Engineer: The target is a bacterial SCP2 domain-containing protein: MAILFGSQEWVDALKKVLETSQPYKEAAKKWEGDLYIIVEPDASYKNRHVLYLDLWHGECREARVITDENEKSPKYRIFGPFTNMKQILDKKVDPVQSMMTGRIKVKGDMAQIMKMPRAAVELVNCMTGFETVFPD

The starting minibinder is: MLTKKEKTLKRIVRNIKKQAKENGVDISDEEYIEWLKIVFDHYKEPLDEKDIEFLEKIFKEEDQ

In silico complex, binder last:
């Protein structure tokens, strides 16, 4: 069954995949930091999403859709237009290279992300571990 | 004339320096270069000596 992108069900499904992904657990076992993933609208996509992931030592302790951006104070904010995020989801563009070149913006200590490029790739792999449907 | 790889590296250094300044991060150019080596090894496109020399040049130019 396909799950609507940006819904609470979508982040719940992601959390389930993260909980069972040995590649993610191994790649992210030293990672310490919660994050917002912020999907910005663009010409092809009207919605804005703020997705919260509490990532700690290869575990996802919380996964939520956020409507009040002040509710959490995440260590990292990763944001960019839907089109650029979709290219990463489709595995057309590498997530770390996207952040380094500025196609995806990062607020937070980017050097920590650069130390663990495998963790970012495995997170994206987990996002493709279930079927996604997009609005319109 | 810059190659495609050199254009990518220059863009990366510009964004890294901009982000470091905006976030108040005080990390040396040498440390960033070491982490770029890790990332490019992950891509299976390791940085050779010419790439490293180019990065050192561009990091120094972006300090100006």

Analyst: Every structure here, like the effect of every mutation, is a computed prediction rather than a measurement.

Engineer: What happens with I16→L/W35→F, in the binder's first and second helices respectively?

Analyst: Predicted affinity rises, making this the incumbent. L16 touches target M100, where isoleucine touched M114. F35 keeps tryptophan's contact with target M114 but trades A111 and K115 for the nonpolar V96, M99, M100 and P117. Better hydrophobic packing may explain the gain, though neither mutation can be credited alone.

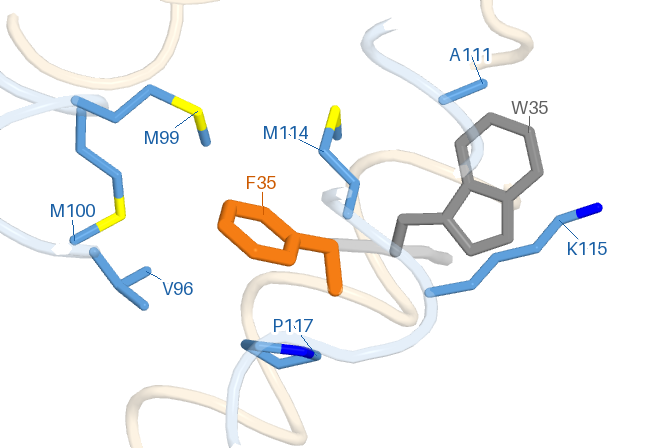
W35→F near target M100, M114 and P117, with the old side chain gray, the new one orange and target residues blue. Throughout, dashed lines are the polar contacts of just the one model drawn; the description keeps to bonds found in a majority of the models.

Engineer: And I38→Y, in the second helix?

Analyst: It is predicted to be neutral, so I38 stays. Both side chains rest against target P117, and the larger ring finds no additional partner.

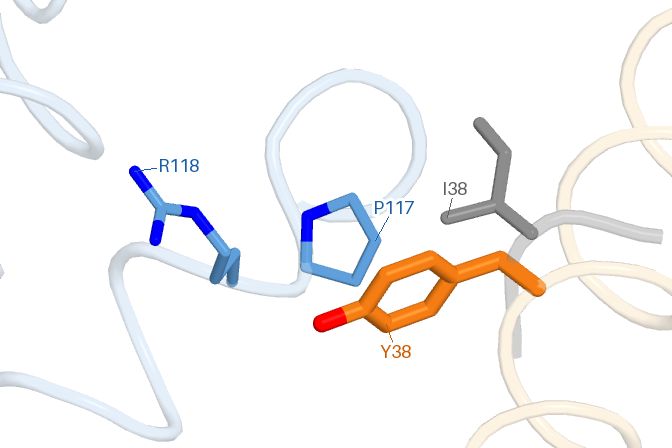
I38→Y beside target P117 and R118.

Engineer: What about Y43→R, further along that helix?

Analyst: It scores level with the incumbent and is set aside. Tyrosine hydrogen-bonds to target D94, whereas arginine only grazes Q97, forming no salt bridge with D94. That hydrogen bond seems dispensable.

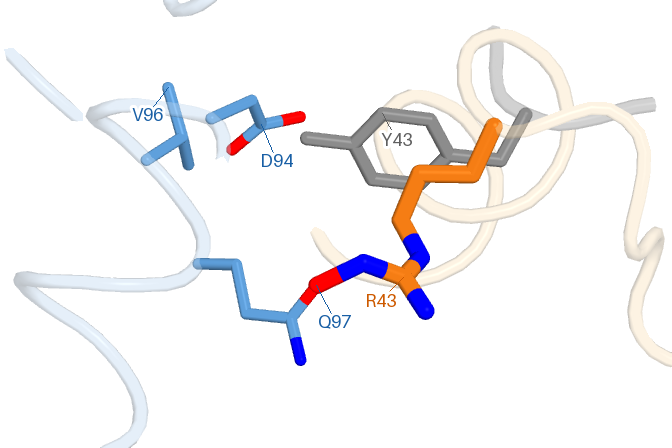
Y43→R with target D94, V96 and Q97.

Engineer: How does E22→D fare in the first helix?

Analyst: Predicted affinity hardly moves, and E22 remains. Neither acidic side chain makes lasting contact with the target, so length probably matters little there.

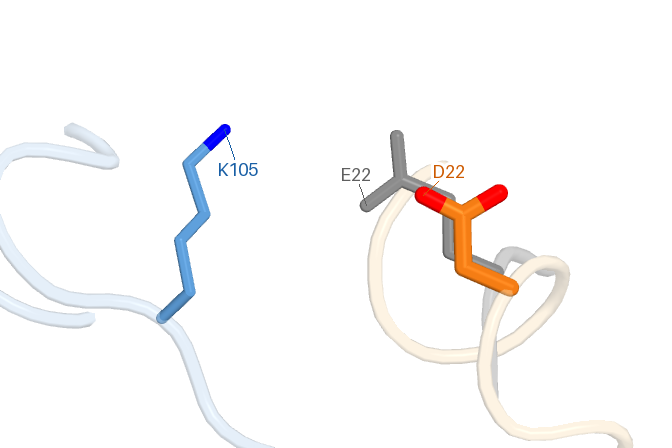
E22→D shown with target K105.

Engineer: The next trial revisits position 16 with L16→V.

Analyst: It is predicted to stabilize the complex greatly and becomes the incumbent. Valine keeps leucine's contact with target M100 and adds M110. The binder shifts, bringing its R11 and I12 against target T101, while its N15, Q19 and N23 each lose a hydrogen bond to the target backbone. A smaller hydrophobic side chain may let the helix seat better.

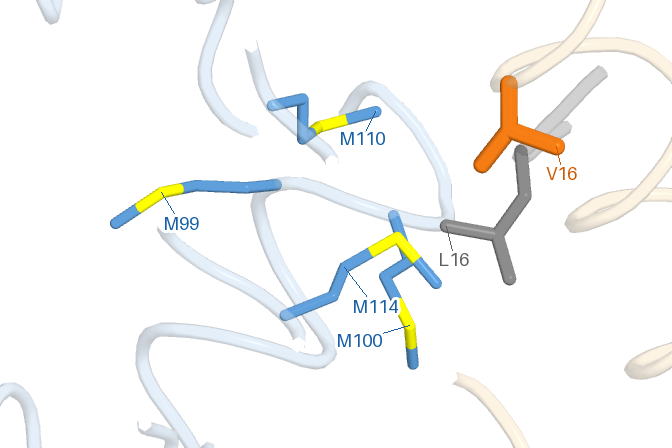
L16→V among target M99, M100, M110 and M114.

Engineer: What does Y43→Q do?

Analyst: It scores above the incumbent and replaces it. Both residues touch target D94 and Q97 and hydrogen-bond to D94, but glutamine bonds to the side chain of Q97, where tyrosine used its backbone. The slimmer residue may fit this spot more easily.

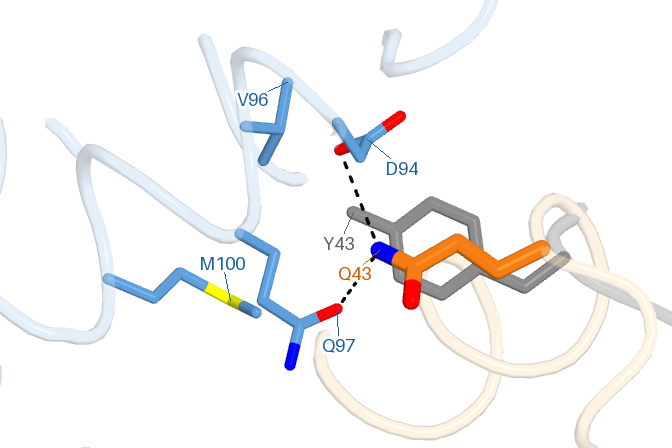
Y43→Q near target D94 and Q97.

Engineer: And F35→A/Q43→N, both in the second helix?

Analyst: The pair is predicted to be deleterious and is dropped. In the incumbent, F35 lies against target A111, M114 and K115, while alanine reaches only M114. N43 still hydrogen-bonds to target Q97 but loses D94. Either shortening could be responsible, and a new salt bridge from binder E31 to target K115 apparently fails to compensate.

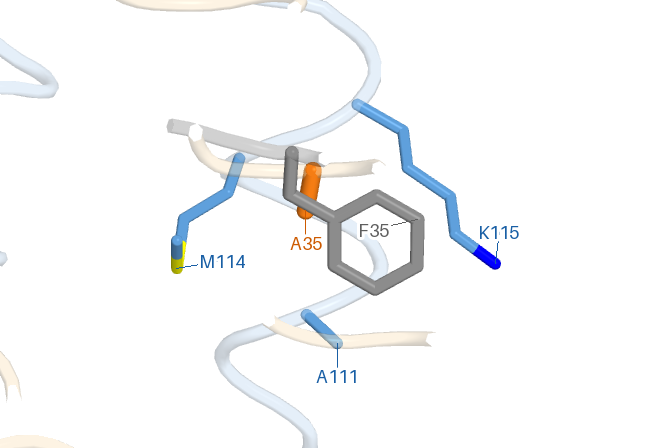
F35→A beside target A111, M114 and K115.

Engineer: What about Q43→L?

Analyst: Predicted affinity rises, so L43 is carried forward. Leucine still lies against target D94 and Q97 without glutamine's hydrogen bonds, and binder H42 now bonds to D94. This suggests that fit matters more than hydrogen bonding at position 43, especially when a neighbour can satisfy the carboxylate.

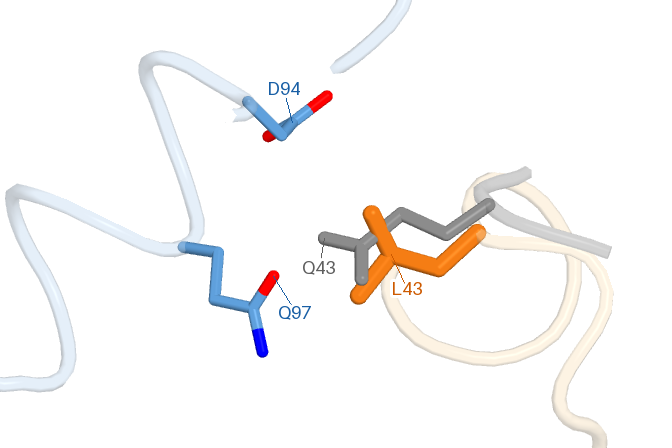
Q43→L with target D94 and Q97.

Engineer: Next door is H42→R. How does that compare?

Analyst: It scores far below the incumbent. Histidine hydrogen-bonds to target D94 and touches P117 and V121. Arginine forms a salt bridge with D94 and keeps V121 but leaves P117, while binder V16 and V39 each lose a methionine contact. The charge pair probably costs too much packing.

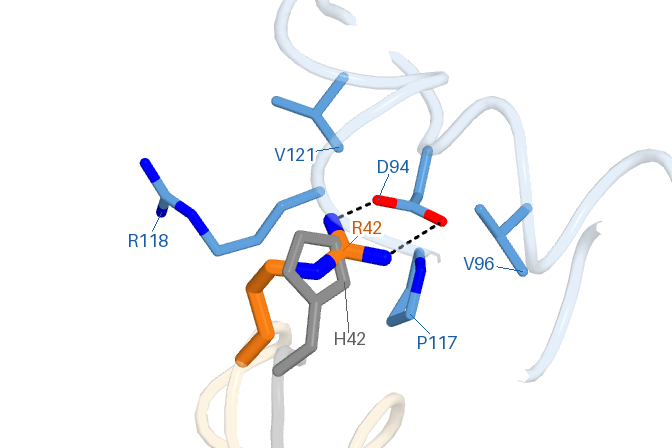
H42→R near target D94, P117 and V121.

Engineer: What of V25→K/V39→Y, in the connecting loop and second helix?

Analyst: Predicted affinity falls steeply, and neither is kept. K25 adds a salt bridge to target D109, which valine merely touched. V39 sits on target V96, M100 and M114; tyrosine loses M114 and spreads to D94, Q97 and P117, adding hydrogen bonds. Several contacts from the binder's first helix disappear. The ring may wedge the partners apart, but this trial cannot separate the mutations.

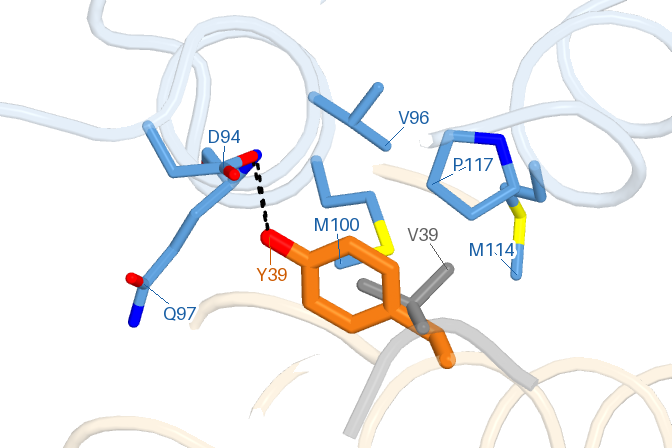
V39→Y among target D94, V96, M100 and M114.

Engineer: And F35→Y?

Analyst: That is predicted to be neutral, leaving F35 in place. Either ring covers target A111, M114 and K115, so the hydroxyl appears to be tolerated without contributing.

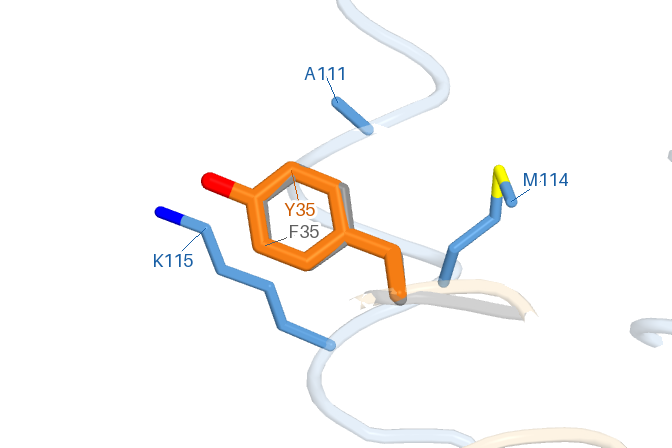
F35→Y against target A111, M114 and K115.

Engineer: Back in the first helix, what does N15→S do?

Analyst: It is predicted to destabilize the complex severely. Asparagine hydrogen-bonds to the backbone of target M99 and M100, and the shorter serine keeps only the bond to M100. Nearby bonds rearrange too, with binder Q19 leaving target V106 and G108 for M99. The amide's reach probably holds this network in register.

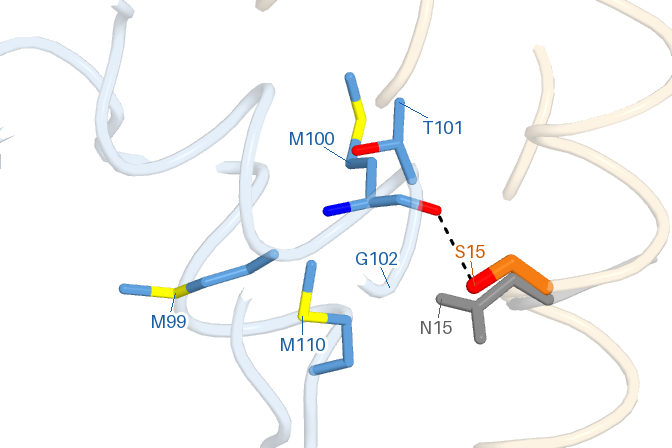
N15→S beside target M99, M100 and T101.

Engineer: How about V16→T?

Analyst: Predicted affinity falls, so valine stays. Both touch target M100, although binder L36 loses its own contact with that methionine. Since their shapes are similar, the likely cost is placing a hydroxyl in nonpolar surroundings.

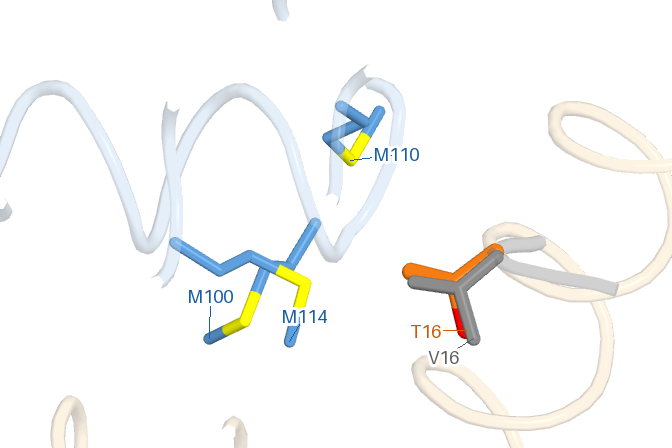
V16→T near target M100, M110 and M114.

Engineer: And R11→H, earlier in the same helix?

Analyst: It scores about even with the incumbent, which stands. Histidine, like arginine, rests on target T101 and hydrogen-bonds to its backbone, so arginine's length and charge seem unnecessary.

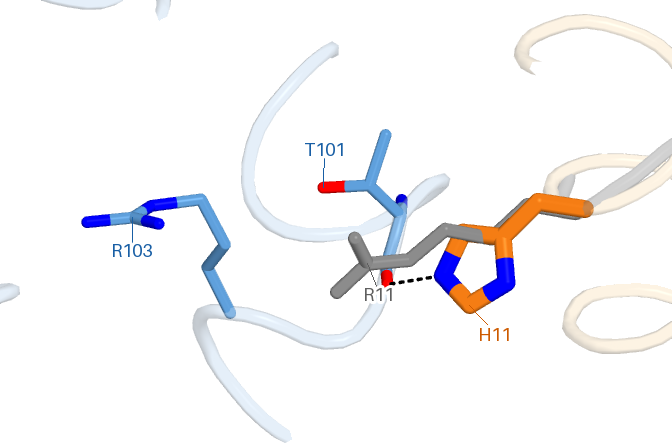
R11→H with target T101 and R103.

Engineer: What happens with V39→F?

Analyst: It is predicted to be strongly deleterious. Like tyrosine, phenylalanine gives up target M114 and reaches D94, Q97 and P117. Binder H42 loses target V121, and binder L43 loses target Q97. Here the ring is the only change, supporting the inference that bulk at this position displaces useful neighbours.

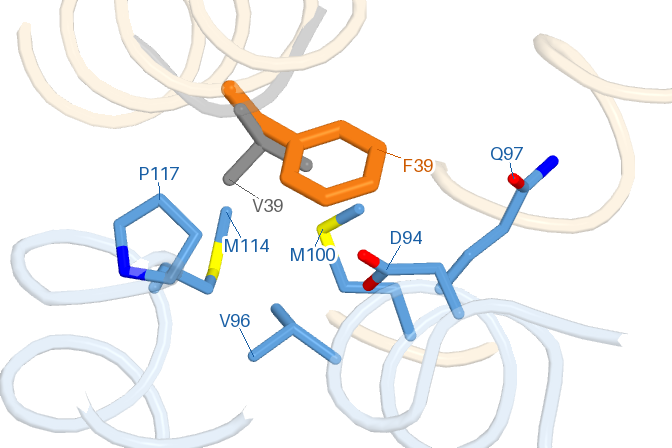
V39→F among target V96, Q97, M100 and M114.

Engineer: And I12→H, in the first helix?

Analyst: Predicted affinity falls sharply, and I12 is retained. Isoleucine spans target M100 and T101, but histidine touches only M100. Binder R11 also comes off target T101, and binder N15 loses its bond to target M99. A polar ring probably fits poorly where an aliphatic side chain supported those contacts.

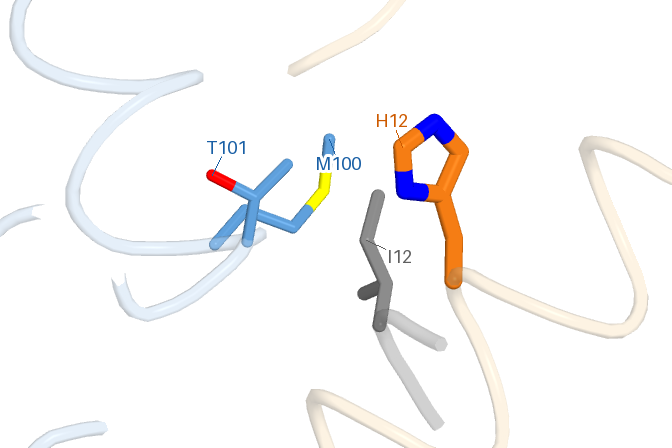
I12→H beside target M100 and T101.

Engineer: Which design comes out best overall?

Analyst: The one carrying I16→V/W35→F/Y43→L, which scores far above the start and has a confidently predicted interface: MLTKKEKTLKRIVRNVKKQAKENGVDISDEEYIEFLKIVFDHLKEPLDEKDIEFLEKIFKEEDQ

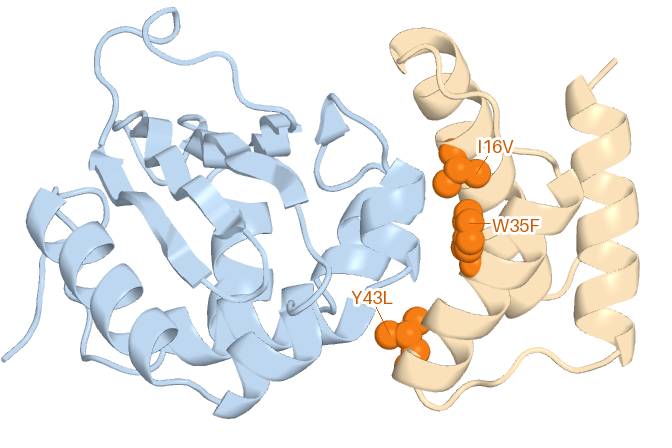
The final complex, with the target pale blue, the binder pale orange and side chains that differ from the start as orange spheres.

Engineer: So what does this target want from a binder?

Analyst: The predictions favor aliphatic side chains around target M100 and M114, notably binder I12, V16 and V39, with a phenylalanine or tyrosine ring at binder position 35. They favor an amide at binder 15 that reaches the target backbone, in a network shared with binder Q19 and N23. Beside target D94, the preferred pair is binder H42 for hydrogen bonding and L43 for packing. Binder positions 11, 22 and 38 each tolerate the one substitution tried.

The predictions argue against aromatic bulk at 39, polar replacements at 12 and 16, a shorter side chain at 15 and arginine at 42. Extra contacts or salt bridges bring no predicted benefit here when they come at the expense of the surrounding packing.